# Mutating a nanobody against a Dysgonomonas lipocalin-like protein

The nanobody covers a mostly β-strand surface of a lipocalin-like domain-containing protein from Dysgonomonas, where aromatic side chains lie among acidic and basic ones. All structures and binding effects here are computed predictions that experiments would have to confirm.

Target sequence: MKHLSCVLLVVLVISCSSDNENEPEYIDNSLLWGSWYRKDTSVDSTVYIFKTDLCTSEYWETWPTTSKVDSYSWTYKLTKDNIILNDKHERPYKLAGNKLSVFENKSTWIEYTKVE

Starting nanobody: QVQLVESGGGLVQAGGSLRLSCAASGRTDETLGMGWFRQAPGKEREIVGAIVLEGTHKYYADSVRGRVTISRDYAQNTVYLQMNSLKPEDTAVYYCAALDSFDARSFRLPYGYEYWGQGTQVTVSS

Numbering runs sequentially along each chain and follows no antibody scheme. Mutations are always in the binder, whose three binding loops are CDR1, CDR2 and CDR3. Each step is compared with the parent sequence, the best design up to that point.

## Step 1: Asp100Glu

Asp100Glu, in CDR3, is strongly favored by the calculation. Asp100 forms salt bridges with target Arg91 and Lys106, whereas Glu100, one methylene longer, makes a backbone hydrogen bond to Arg91. Binder Glu30 gains a salt bridge to that arginine, while binder Ser101 and Phe102 lose hydrogen bonds to target Glu104. This exchange does not readily explain so large a gain. Glu100 is carried forward.

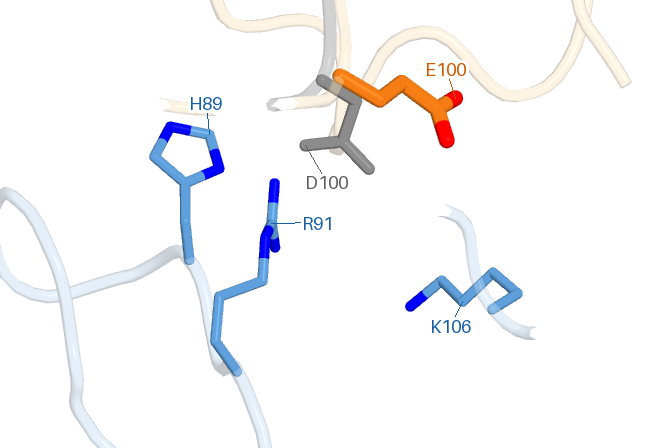
Asp100Glu, with the old side chain in gray, the new one in orange, and target His89, Arg91 and Lys106 in blue. Here and below, any dashes link polar atoms that lie close in one sampled model; the discussion ignores those that don't recur across predictions.

## Step 2: Asp29Glu + Leu32Tyr + Tyr59Met

Asp29Glu + Leu32Tyr + Tyr59Met is predicted to be strongly deleterious. In the parent's CDR1, Asp29 makes a backbone hydrogen bond to target His89, and Leu32 rests against target Trp74 and His89. Binder Tyr59, in CDR2, has no stable contact. The variant cannot be placed reliably, so crowding by the larger Tyr32 is only one possibility. The parent stays.

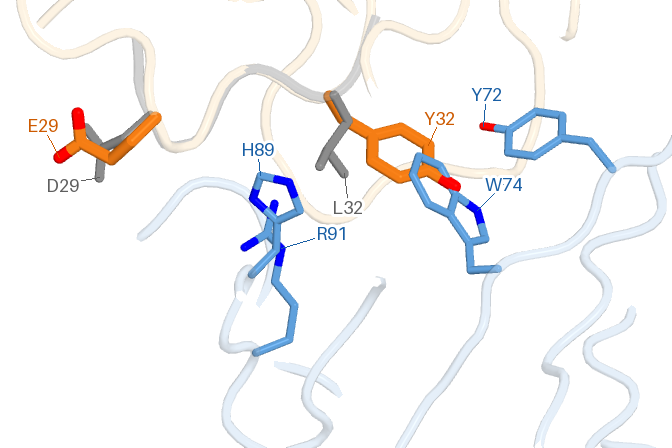
Leu32Tyr and Asp29Glu overlaid on the parent's pose, with target Tyr72, Trp74, His89 and Arg91.

## Step 3: Glu30Thr

With Glu30Thr in CDR1, the nanobody is less likely to bind, by the model. The glutamate's salt bridge to target Arg91 disappears, and the short, uncharged threonine only grazes target His89 and Arg91. This basic patch appears to prefer an acidic partner, and Glu30 is retained.

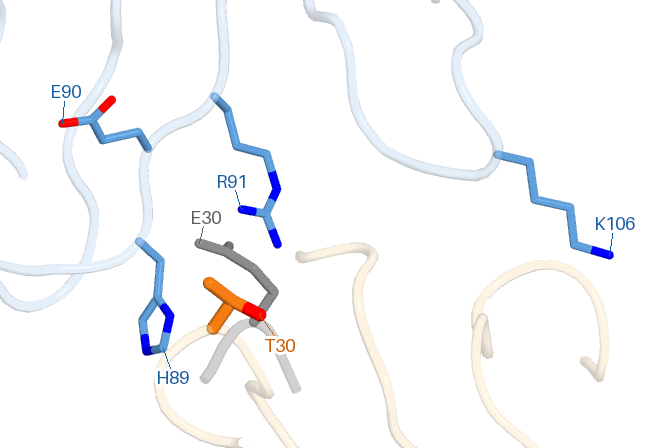
Glu30Thr beside target His89, Glu90, Arg91 and Lys106.

## Step 4: Glu30Asp + Val52Leu + Tyr115Lys

The calculation favors Glu30Asp + Val52Leu + Tyr115Lys. Asp30 trades the salt bridge with target Arg91 for a backbone hydrogen bond, and now packs against and pairs its charge with target Lys106. In CDR2, Val52 touches only target Tyr72, while the longer leucine also reaches Trp74. Binder position 115, in CDR3, has no lasting contact before or after. Charge pairing and fuller hydrophobic packing may both help, but their effects cannot be separated. All three mutations enter the parent sequence.

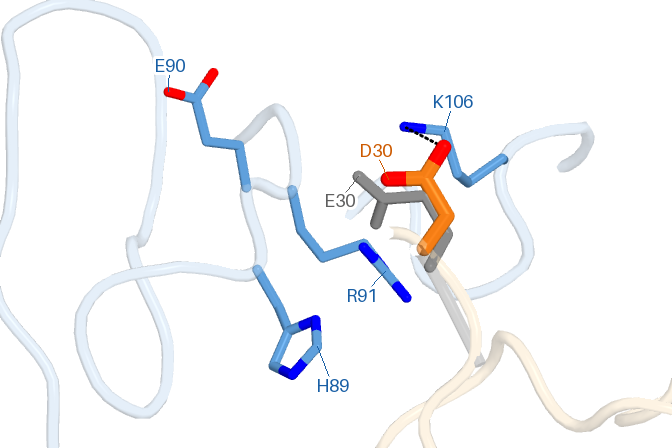
Glu30Asp with target His89, Glu90, Arg91 and Lys106.

## Step 5: Asp103Trp

Asp103Trp, in CDR3, is strongly disfavored by the calculation. Asp103 makes backbone hydrogen bonds to target Tyr48 and Tyr72 and lies against Tyr48, although its charge is close to that of target Glu104. Tryptophan removes the like-charge pairing, yet no dependable complex emerges. Its indole ring is probably too bulky here, and the mutation is dropped.

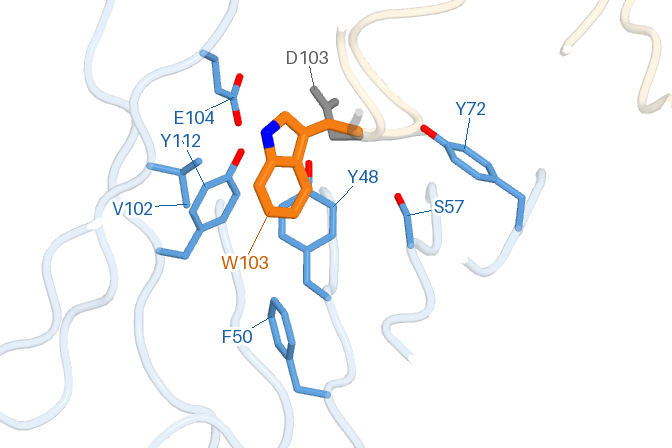
Asp103Trp among target residues including Tyr48, Ser57, Tyr72 and Glu104.

## Step 6: Thr31Asp + Phe107Gln

By the model, Thr31Asp + Phe107Gln makes binding much less likely. Thr31, in CDR1, only brushes target His89, while Phe107, in CDR3, packs against target Tyr72. The variant has no well-defined binding position. Losing the aromatic contact is a plausible cause, but the added charge in CDR1 could also matter. Neither mutation is kept.

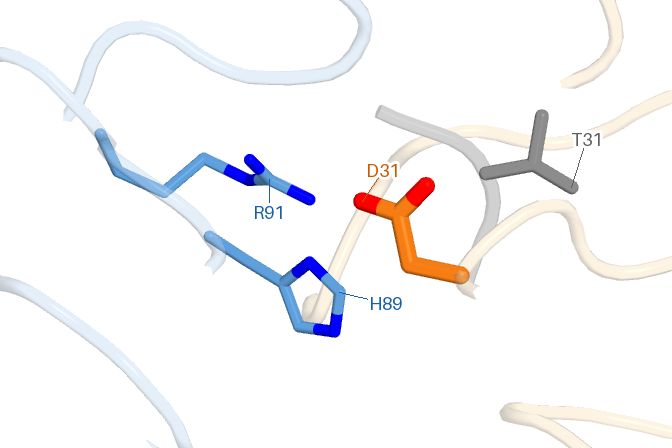
Thr31Asp near target His89 and Arg91.

## Step 7: Phe102Val

Phe102Val, in CDR3, is predicted to be neutral. The phenylalanine sits among target Tyr48, Trp74, Leu85, Arg91, Val102 and Glu104. Valine keeps all these neighbors except target Val102, and backbone hydrogen bonding shifts from target Trp74 to Tyr72 and Glu104.

Elsewhere, binder Glu100 gains a salt bridge to target Arg91, and binder Glu114 reaches target Asn105 and Lys106. In exchange, binder Asp30 releases that lysine and binder Asp103 stops packing against target Tyr48. A smaller hydrophobic residue thus seems tolerated, with some rearrangement. The parent keeps Phe102.

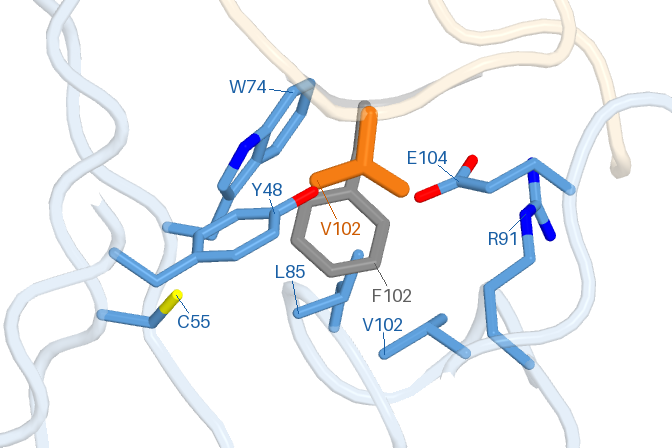
Phe102Val among target residues including Tyr48, Trp74, Leu85 and Arg91.

## Step 8: Glu54Gln + Phe102Arg

The calculation strongly disfavors Glu54Gln + Phe102Arg. Glu54, in CDR2, hydrogen-bonds to target Asn86 and His89 and forms a salt bridge with target Lys88, which glutamine cannot make. Arginine would bring a charge into the largely hydrophobic pocket that holds binder Phe102. Either change could hurt, and no trustworthy structure is available to distinguish them. The parent is unchanged.

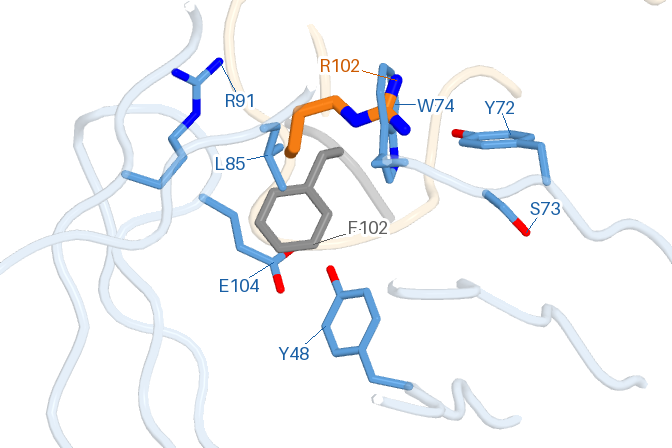
Phe102Arg superimposed on the parent's pose, with target Tyr48, Trp74, Leu85 and Arg91.

## Step 9: Glu54Asp

Glu54Asp leaves the nanobody about as likely to bind, by the model. The shorter acid keeps the hydrogen bond to target Asn86 but gives up the contacts with target His89 and the salt bridge to Lys88. Binder Asp103 also loses its packing against target Tyr48. These interactions apparently add little net benefit, as is common when water competes for polar groups. Glu54 stays.

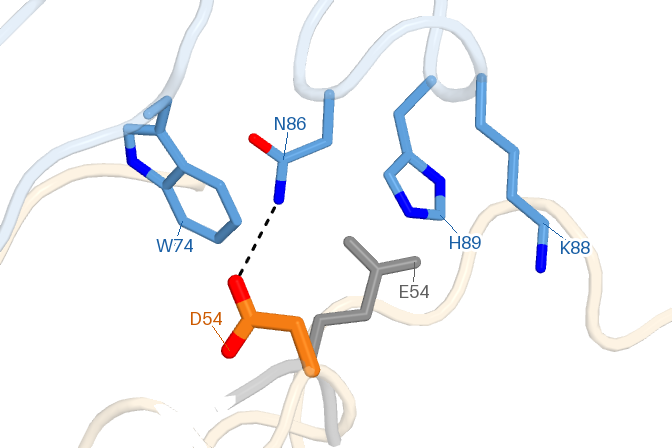
Glu54Asp beside target Trp74, Asn86, Lys88 and His89.

## Step 10: Glu54Asp + Asp103Ser

Glu54Asp + Asp103Ser is predicted to be beneficial. Asp54 again holds only target Asn86. Ser103 keeps the backbone hydrogen bond to target Tyr72, loses the contacts with target Tyr48, and no longer sets a negative charge beside target Glu104. Binder His57 gains packing against target Asp70.

Because Glu54Asp alone is neutral in the same parent, the gain most likely comes from Asp103Ser. Serine plausibly relieves repulsion without the bulk of tryptophan. Both mutations are carried forward.

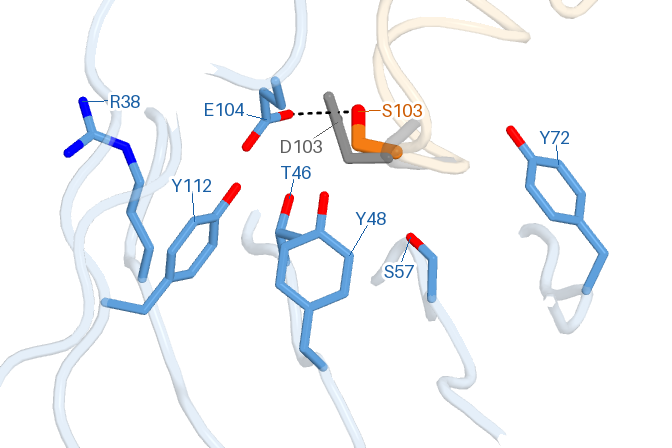
Asp103Ser with target residues including Tyr48, Ser57, Tyr72 and Glu104.

## Step 11: His57Phe

His57Phe, in CDR2, is predicted to be highly deleterious. Histidine packs against target Asp70 and Tyr72 and hydrogen-bonds to Asp70. Phenylalanine, lacking ring nitrogens, keeps only Tyr72. Binder Asp29 and Asp30 lose their backbone hydrogen bonds and binder Phe102 leaves target Tyr48, though binder Glu100 gains contact with target Lys106. The polar ring may therefore help position the whole interface. His57 is retained.

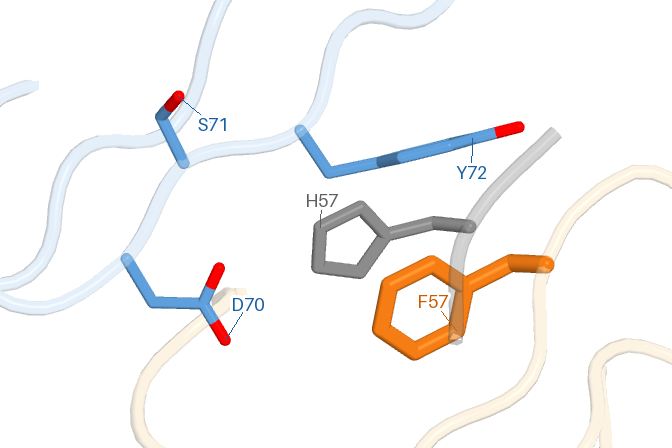
His57Phe next to target Asp70, Ser71 and Tyr72.

## Step 12: Leu99Tyr

With Leu99Tyr in CDR3, binding is far less likely, by the model. Leucine only skims target Tyr72, and tyrosine makes no persistent contact. The losses occur elsewhere: binder Asp30 and Asp54 give up hydrogen bonds to target Arg91 and Asn86, respectively, and binder Ser101 no longer rests on target Glu104. The larger ring may disturb how the loops fit together. Leu99 stays.

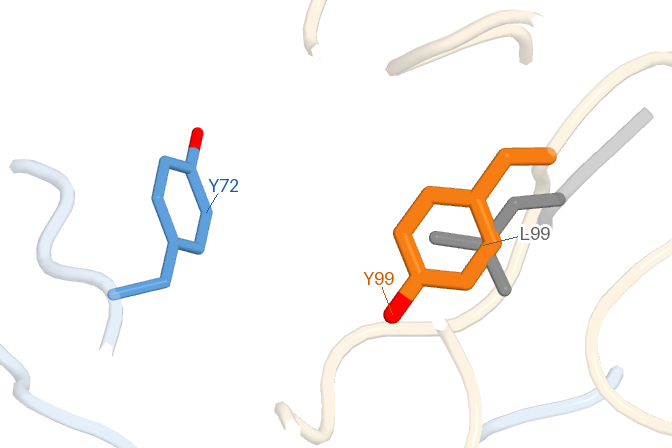
Leu99Tyr and target Tyr72.

## Step 13: Asp29Tyr

Asp29Tyr is disfavored by the calculation. This CDR1 residue's backbone hydrogen bond moves from target His89 to Lys88, and its neighbor Asp30 loses hold of target Arg91 and Lys106. A new salt bridge from binder Glu100 to target Arg91 apparently does not compensate. The parent keeps Asp29.

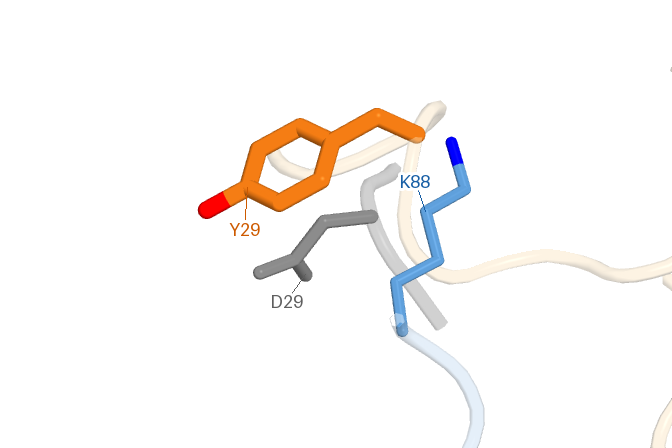
Asp29Tyr near target Lys88, with the parent laid onto the variant's pose.

## Step 14: Leu52Met + Ala104Phe

The model makes Leu52Met + Ala104Phe much less likely to bind. Leu52 covers target Tyr72 and Trp74. Ala104, in CDR3, fits against target Ser57, Glu58 and Tyr72, with a backbone hydrogen bond to Ser57. The variant finds no convincing placement. A phenyl ring may not fit where a methyl group does, although methionine could share responsibility. Both mutations are discarded.

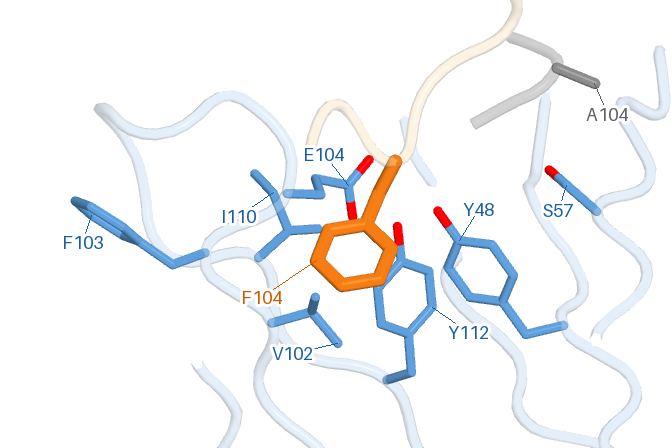
Ala104Phe overlaid on the parent's pose, with target residues including Tyr48, Ser57 and Glu104.

## Step 15: Leu52Met + Phe102Met + Ser103Trp

Leu52Met + Phe102Met + Ser103Trp is heavily disfavored by the calculation. In the parent, Leu52 and Phe102 both pack against target Trp74, and Ser103 makes its backbone hydrogen bond to target Tyr72. The variant's geometry is too uncertain to assign contacts. The result echoes Asp103Trp, suggesting excess bulk again, but neither methionine is tested alone. The parent stands.

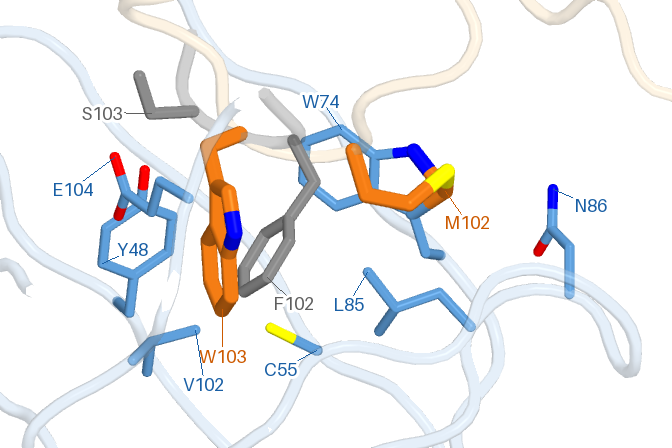
Phe102Met and Ser103Trp with target residues including Tyr48, Trp74, Leu85 and Glu104.

## Step 16: Ala104Ile + Arg105Asn + Tyr111Gly

Ala104Ile + Arg105Asn + Tyr111Gly, all in CDR3, is predicted to be strongly deleterious. Arg105 lies against target Tyr59 and forms salt bridges with target Asp40 and Asp44, which asparagine cannot reproduce. Isoleucine adds bulk where alanine meets target Ser57. Binder Tyr111 has no regular target contact, but glycine could loosen the loop. No reliable complex is obtained, so the cause remains unresolved, and none of the three is kept.

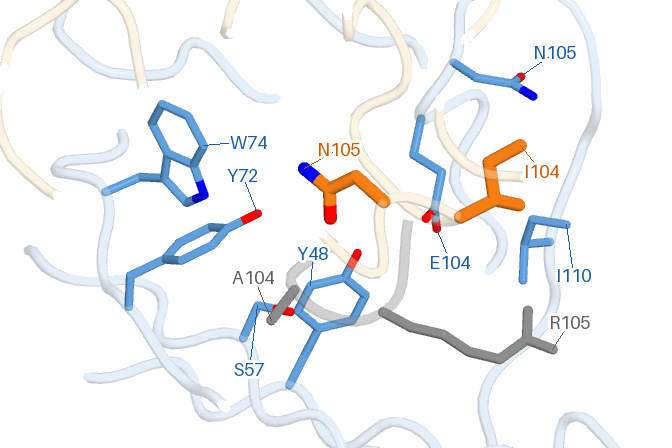
Ala104Ile and Arg105Asn superimposed on the parent's pose, with target residues including Tyr48, Ser57, Tyr72 and Trp74.

## The resulting design

The best design comes from step 10 and carries Glu30Asp + Val52Leu + Glu54Asp + Asp100Glu + Asp103Ser + Tyr115Lys. The calculation strongly favors it over the starting nanobody, and its interface is predicted with confidence.

Final sequence: QVQLVESGGGLVQAGGSLRLSCAASGRTDDTLGMGWFRQAPGKEREIVGAILLDGTHKYYADSVRGRVTISRDYAQNTVYLQMNSLKPEDTAVYYCAALESFSARSFRLPYGYEKWGQGTQVTVSS

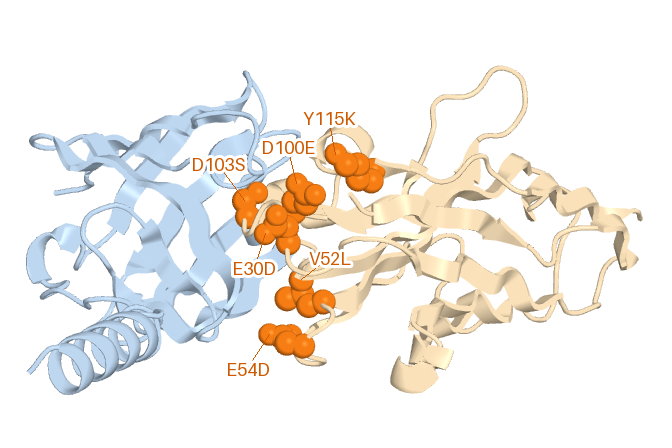
The final complex, with the target in pale blue, the binder in pale orange and the side chains that differ from the start as orange spheres.

## What this target wants from a binder

The predictions favor hydrophobic cover for target Tyr72, Trp74 and their neighbors, supplied by binder Leu32, Leu52, Phe102 and Phe107, with valine also acceptable at 102. Nearby, binder position 103 does best small and uncharged. Position 104 may also need to be small, although larger residues there appear only in combinations.

Around this core, the model prefers matched polar partners: an acid at binder position 30 facing target Arg91 and Lys106, and binder His57 hydrogen-bonding to target Asp70. Glutamate is strongly preferred to aspartate at binder position 100, for unclear reasons, while either acid serves at 54. Binder Arg105 pairs with target Asp40 and Asp44, and binder Arg108 with target Asp70, though neither arginine is tested alone.

The single changes to avoid in the binder, according to the predictions, are tryptophan at 103, phenylalanine at 57 and tyrosine at 99, and less severely tyrosine at 29 and threonine at 30. Position 99 adds a general caution: a residue with almost no target contact can still matter greatly to the modelled interface.